Mutations at the interface of a nanobody and a DUF7768 domain

The target was a DUF7768 domain-containing protein from Anaerovibrio: MTKVYVASPLRGNIKANISKAQWYARFVMEVGYLPIAPHIYFTQFLRDYIPEERDKALEMNRELLAWCDQLWVFGSFISEGMRQEINFAKEAGMTIRYFTEELEEKHDI

The starting nanobody was: QVQLVESGGGLVQAGGTLKLSCAASGSISSMVVLAWYRQAPGKQRELVASILRGGFENYADSVKGRFTISKDNAENTLYLRMNSLKPEDTAVYYCKALDFRPGEFIDYWGQGTQVTVSS

Each chain is numbered sequentially, without antibody conventions. Every structure, and every gain or loss in binding, is a computational estimate rather than a measurement.

The site combined a hydrophobic patch (the target's Trp23, Phe27, Val31 and Leu103) with charged neighbours. The nanobody's CDR1 and CDR3 loops covered much of this patch, while its Lys96 and Asp107 paired with the target's Glu30 and Arg26. CDR2 extended toward the target's Tyr33, Arg97 and Glu104.

1. The first mutant changed valine 33 to leucine, glycine 54 to serine and phenylalanine 56 to tyrosine, and was predicted to bind more tightly than the starting design. In CDR1, Leu33 traded the target's Phe27 for Val31. In CDR2, Ser54 hydrogen-bonded to the target's Glu105, while Tyr56 added a hydrogen bond to its Tyr33 and packing against its Trp72. The new hydroxyls plausibly suited this partly polar surface. All three mutations were kept.

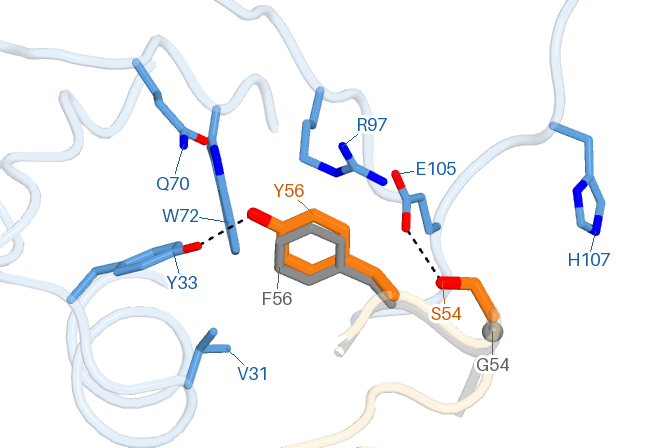
Positions 54 and 56 changed to serine and tyrosine near the target's Tyr33, Trp72 and Glu105, with old side chains gray, new ones orange and target residues blue. Here and below, any dashes link polar atoms that lie close in one sampled model; some don't hold up in repeat predictions, and the text doesn't count them.

2. Upon mutation of lysine 96 to tyrosine, leucine 98 to asparagine and aspartate 107 to glutamate, the complex was predicted to form far less readily. No reliable pose emerged. Losing Lys96's salt bridge and Leu98's packing, both with the target's Glu30, may have unseated CDR3. The mutant was discarded.

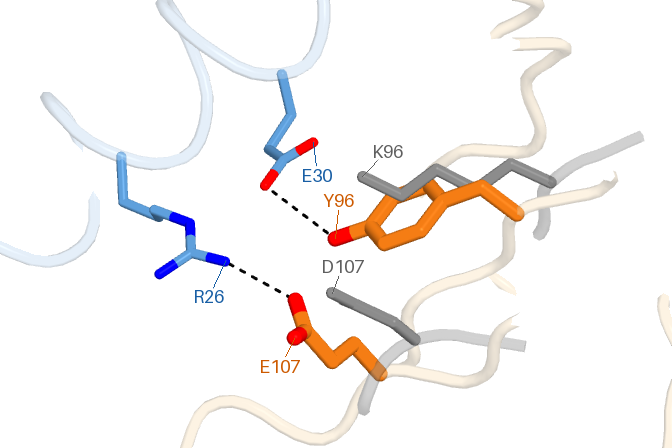
Lysine 96 to tyrosine and aspartate 107 to glutamate, with the target's Arg26 and Glu30.

3. For arginine 53 to lysine with aspartate 99 to glutamate, predicted binding improved. Lys53 preserved arginine's packing and salt bridge with the target's Glu104, and neither acid at nanobody position 99 made a lasting contact. The contacts therefore left the gain unexplained. Both mutations were carried forward.

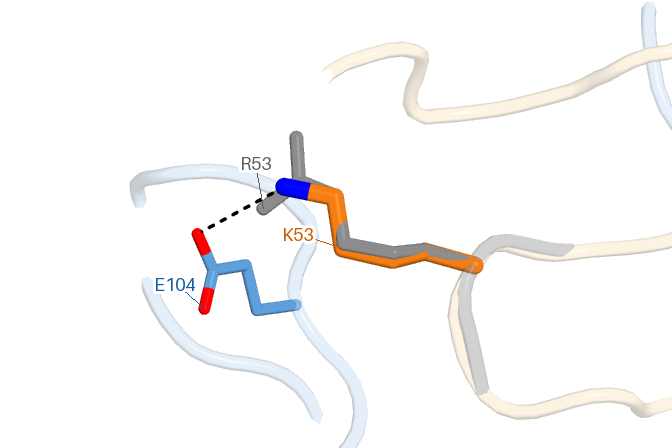
Arginine 53 to lysine, beside the target's Glu104.

4. Compared with the best design so far, a mutant taking asparagine 58 to serine and proline 102 to glycine was predicted to bind more tightly. Ser58 gave up a hydrogen bond to the target's Val31 backbone but still bonded to its Tyr33. Gly102 made no steady contact, yet the neighbouring Gly103 gained a backbone hydrogen bond to the target's Trp23, perhaps because removing proline freed the loop. Both mutations were retained.

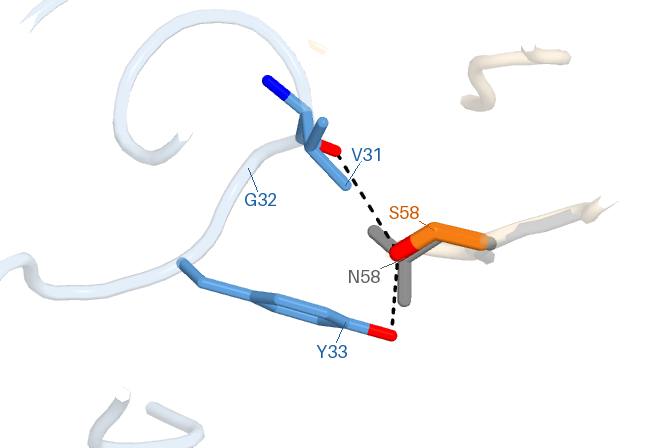
Asparagine 58 to serine, with the target's Val31, Gly32 and Tyr33.

5. With leucine 52 to arginine, phenylalanine 100 to isoleucine and phenylalanine 105 to leucine, the modelled complex formed far less readily. The old side chains had covered the hydrophobic patch, which a charge and smaller aliphatic groups probably fitted poorly. The nanobody moved elsewhere, near the target's Arg62, Cys68 and Ala92, and the mutant was dropped.

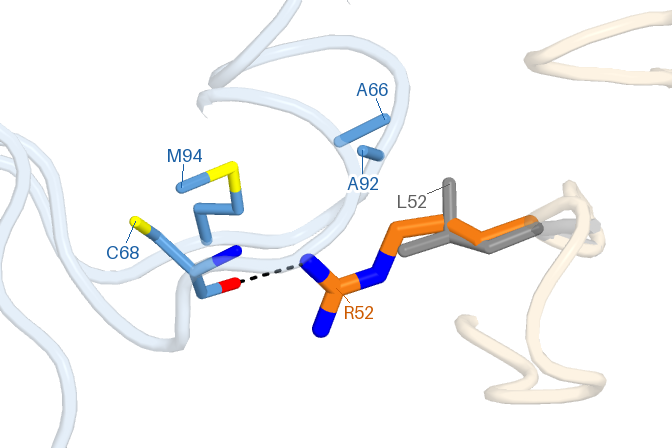
Leucine 52 to arginine near the target's Cys68 and Ala92, with the earlier nanobody superimposed on the mutant's pose.

6. When leucine 33 went to arginine, phenylalanine 100 to valine and aspartate 107 to serine, computed binding worsened greatly. The pose changed, bringing Arg33 to the target's Glu102 backbone and Val100 to its Val31. Ser107 could not replace the salt bridge to the target's Arg26. Both packing and charge pairing seemed to suffer, and none of the mutations was kept.

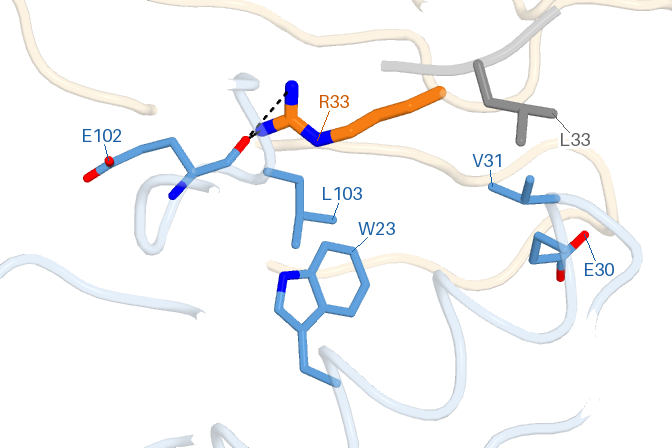
Leucine 33 to arginine, with the target's Glu30, Val31, Glu102 and Leu103.

7. The mutant combining leucine 98 to phenylalanine with phenylalanine 100 to isoleucine was expected to bind far more weakly than the best design so far. Phe98 still lay against the target's Glu30, but Ile100 no longer reached its Glu102. The nanobody's Gly103 also lost its hydrogen bond, and Phe105 left the target's Phe27, suggesting that relocating a ring had disturbed the loop. The pair was rejected.

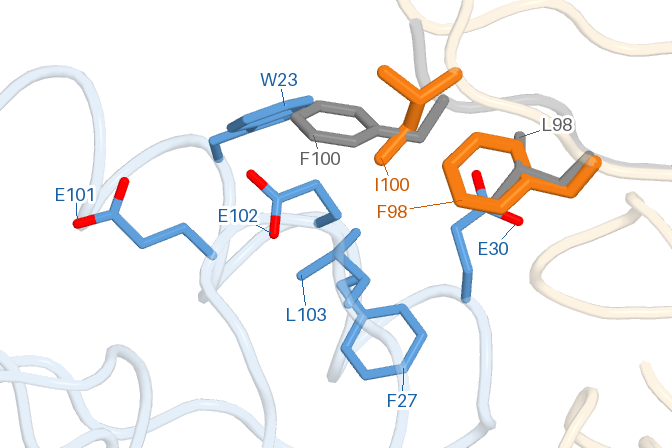
Leucine 98 to phenylalanine and phenylalanine 100 to isoleucine, near the target's Trp23, Glu30 and Leu103.

8. After mutation of glycine 103 to leucine and aspartate 107 to glutamate, the complex was predicted to form less readily. Glu107 preserved the salt bridge to the target's Arg26. The new leucine touched the target's Trp23 but lacked glycine's backbone hydrogen bond, possibly because a side chain restricted the loop's shape. Neither mutation was adopted.

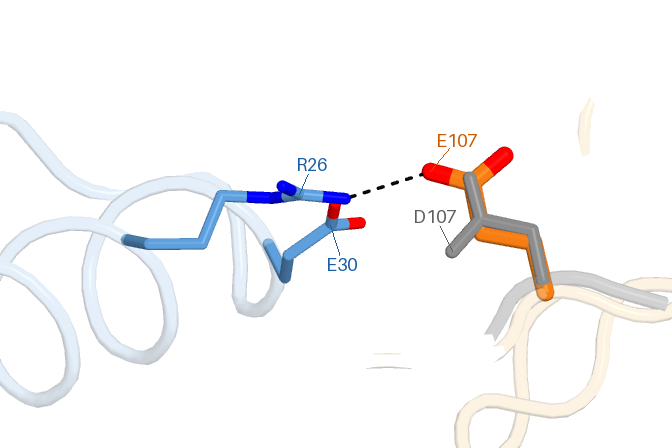
Aspartate 107 to glutamate, with the target's Arg26 and Glu30.

9. For serine 54 to leucine, tyrosine 56 to tryptophan and serine 58 to asparagine, predicted binding worsened. Leu54 could not hydrogen-bond to the target's Glu105, and Trp56 kept its contact with Arg97 while losing the target's Tyr33 and Trp72. Asn58 regained its bond to the target's Val31 backbone, apparently without compensating. The mutant was set aside.

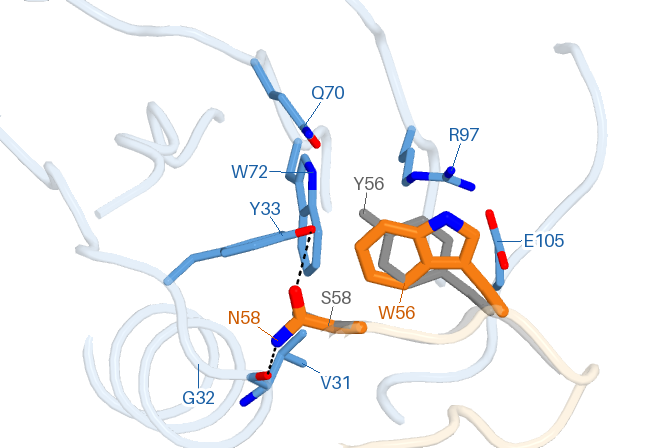
Tyrosine 56 to tryptophan and serine 58 to asparagine, near the target's Val31, Tyr33, Trp72 and Arg97.

10. Against the best design so far, tyrosine 56 to valine with glycine 103 to tyrosine gave a weaker predicted binder. Val56, like the much larger tryptophan, touched only the target's Arg97, suggesting that shape and the hydroxyl mattered more than bulk. Tyr103, like leucine, replaced the backbone hydrogen bond to the target's Trp23 with packing. Both mutations were discarded.

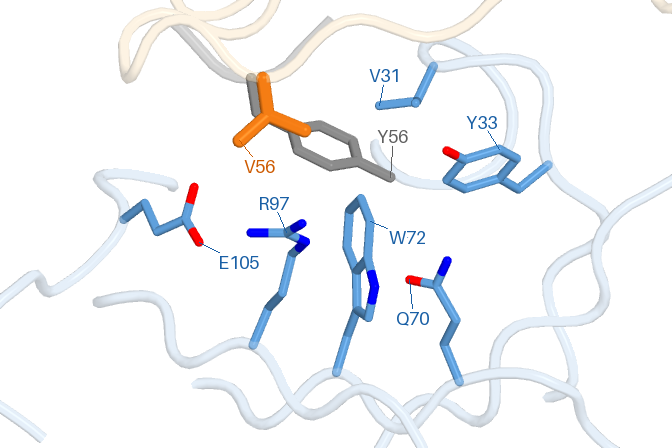
Tyrosine 56 to valine, with the target's Tyr33, Trp72 and Arg97.

11. Upon changing serine 54 to leucine and serine 58 to asparagine, the modelled complex formed less readily. Leu54 left the target's Glu105 for His107. Asn58 again bonded to the target's Val31 backbone, while the nanobody's Ser50 lost its packing on that valine. Thus this pair, which was not retained, was unfavourable even with Tyr56 intact.

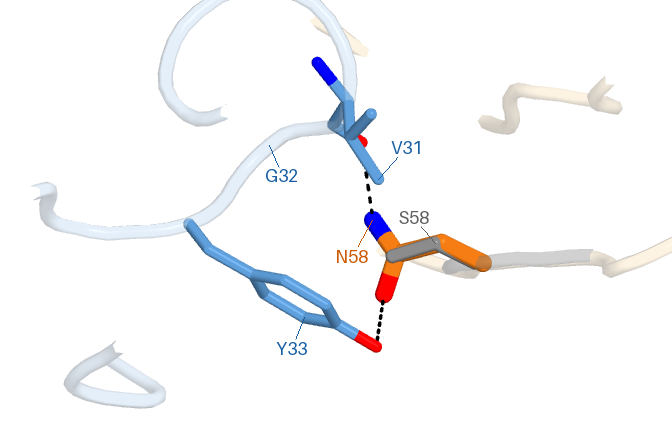
Serine 58 to asparagine, beside the target's Val31, Gly32 and Tyr33.

12. With tyrosine 56 to phenylalanine, phenylalanine 100 to tyrosine and phenylalanine 105 to asparagine, computed binding worsened sharply. Phe56 and Ser58 no longer hydrogen-bonded to the target's Tyr33, and Tyr100 left its Trp23. Small, polar Asn105 lost the target's Arg26, Phe27 and Leu103, probably exposing the hydrophobic patch. A new hydrogen bond from framework Tyr37 to the target's Glu30 did not rescue the mutant, which was dropped.

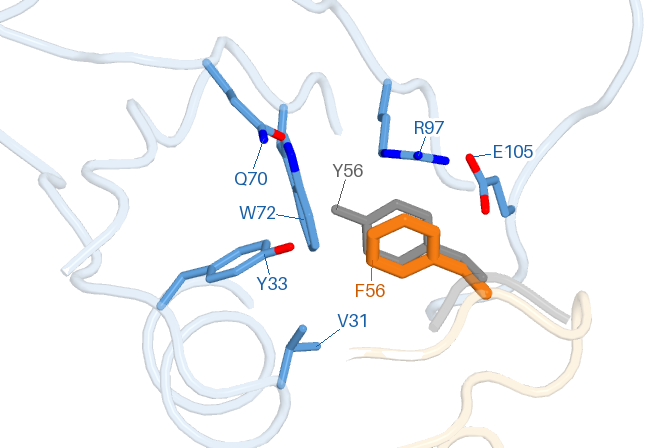
Tyrosine 56 to phenylalanine, with the target's Tyr33, Trp72 and Arg97.

13. The mutant taking phenylalanine 100 to leucine and phenylalanine 105 to tyrosine was predicted to bind far more weakly than the best design so far. Leu100 lost the target's Trp23, while Tyr105 hydrogen-bonded to that residue's backbone but left the target's Phe27. In CDR2, Tyr56 and Ser58 also lost contacts. These conservative changes apparently upset a close fit and were rejected.

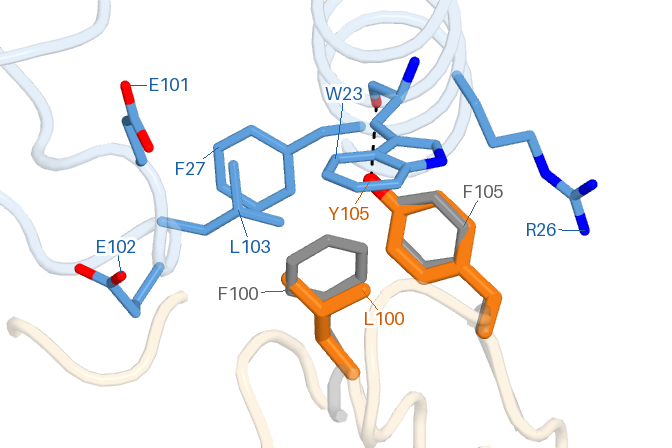
Phenylalanine 100 to leucine and phenylalanine 105 to tyrosine, near the target's Trp23, Phe27 and Leu103.

14. Following tyrosine 56 to tryptophan and serine 58 to aspartate, the complex was expected to form less readily. Trp56 again touched only the target's Arg97. Asp58 maintained serine's contacts with the target's Tyr33, but the nanobody's Ser50 lost both its hydrogen bond and its packing with the target's Val31, suggesting a looser CDR2. The pair was not kept.

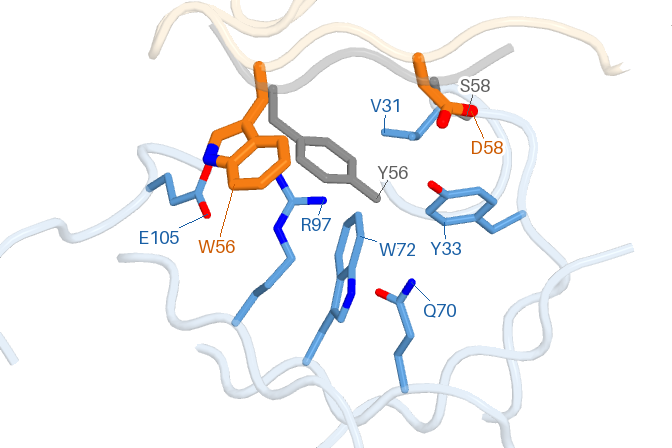
Tyrosine 56 to tryptophan and serine 58 to aspartate, near the target's Val31, Tyr33 and Arg97.

15. For leucine 33 to serine, serine 50 to threonine and leucine 52 to phenylalanine, predicted binding fell steeply. The nanobody shifted, with Ser33 making no lasting contact and Thr50 moving from the target's Val31 to Trp23. Phe52 settled on the patch that Phe105 had occupied, so its extensive packing probably replaced existing contacts. The mutant was discarded.

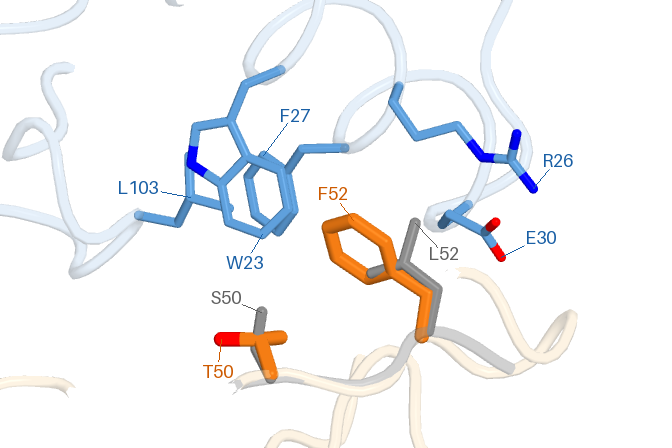
Serine 50 to threonine and leucine 52 to phenylalanine near the target's Trp23 and Phe27, with the earlier nanobody superimposed on the mutant's pose.

16. Relative to the best design so far, serine 54 to leucine with tyrosine 56 to tryptophan gave weaker predicted binding. Leu54 lay against the target's Glu105 and His107, and Trp56 against its Arg97 alone. Ser58 was intact, so the loss plausibly reflected the missing hydroxyl bonds and poorer ring packing. Neither mutation was adopted.

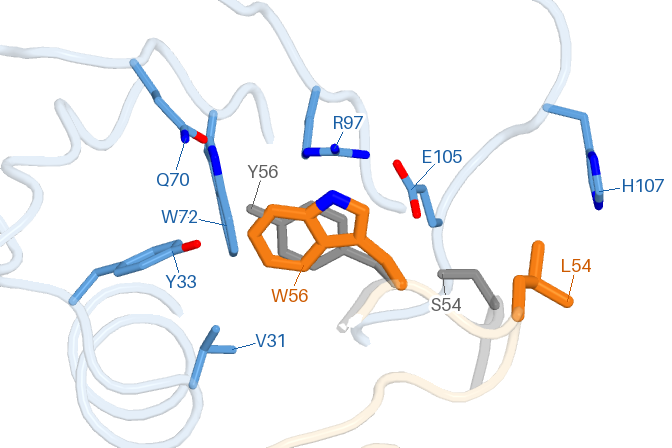
Serine 54 to leucine and tyrosine 56 to tryptophan, near the target's Tyr33, Arg97, Glu105 and His107.

The best design overall was mutant 4, carrying Leu33, Lys53, Ser54, Tyr56, Ser58, Glu99 and Gly102. It had a confidently modelled interface and was predicted to bind far better than the starting design.

Its sequence was: QVQLVESGGGLVQAGGTLKLSCAASGSISSMVLLAWYRQAPGKQRELVASILKSGYESYADSVKGRFTISKDNAENTLYLRMNSLKPEDTAVYYCKALEFRGGEFIDYWGQGTQVTVSS

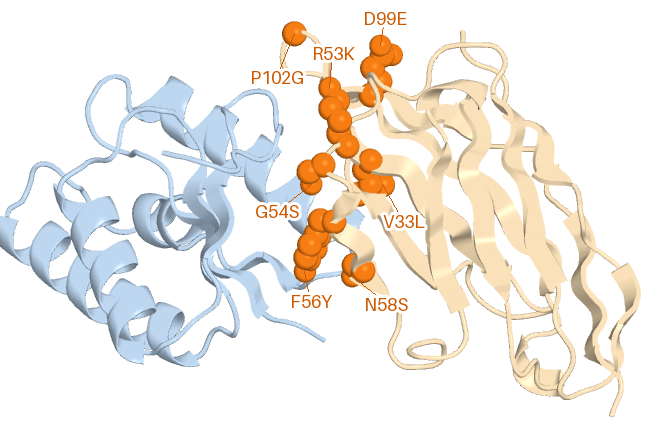
The whole final complex, with the target pale blue, the nanobody pale orange and side chains differing from the start as orange spheres.

Because mutations always came in groups, individual preferences remain inferences. Over the target's Trp23, Phe27, Val31 and Leu103, the predictions favoured hydrophobic cover from nanobody Val32, Leu33, Leu52, Phe100 and Phe105. Nearby, they favoured glycines at nanobody positions 102 and 103, with the latter's backbone bonded to the target's Trp23. Around the patch, they favoured hydroxyls from Ser50, Ser54, Tyr56 and Ser58, directed at the target's Val31 backbone, Glu105 and Tyr33. The preferred design also paired Lys53, Lys96 and Asp107 with the target's Glu104, Glu30 and Arg26, respectively, and packed Leu98 against Glu30. The predictions argued against arginine at nanobody positions 33 or 52, bulky side chains at 103, and trading the hydroxyls at 54 and 56 for hydrophobic bulk. Above all, they argued against replacing Phe100, since every mutant that did so fared far worse.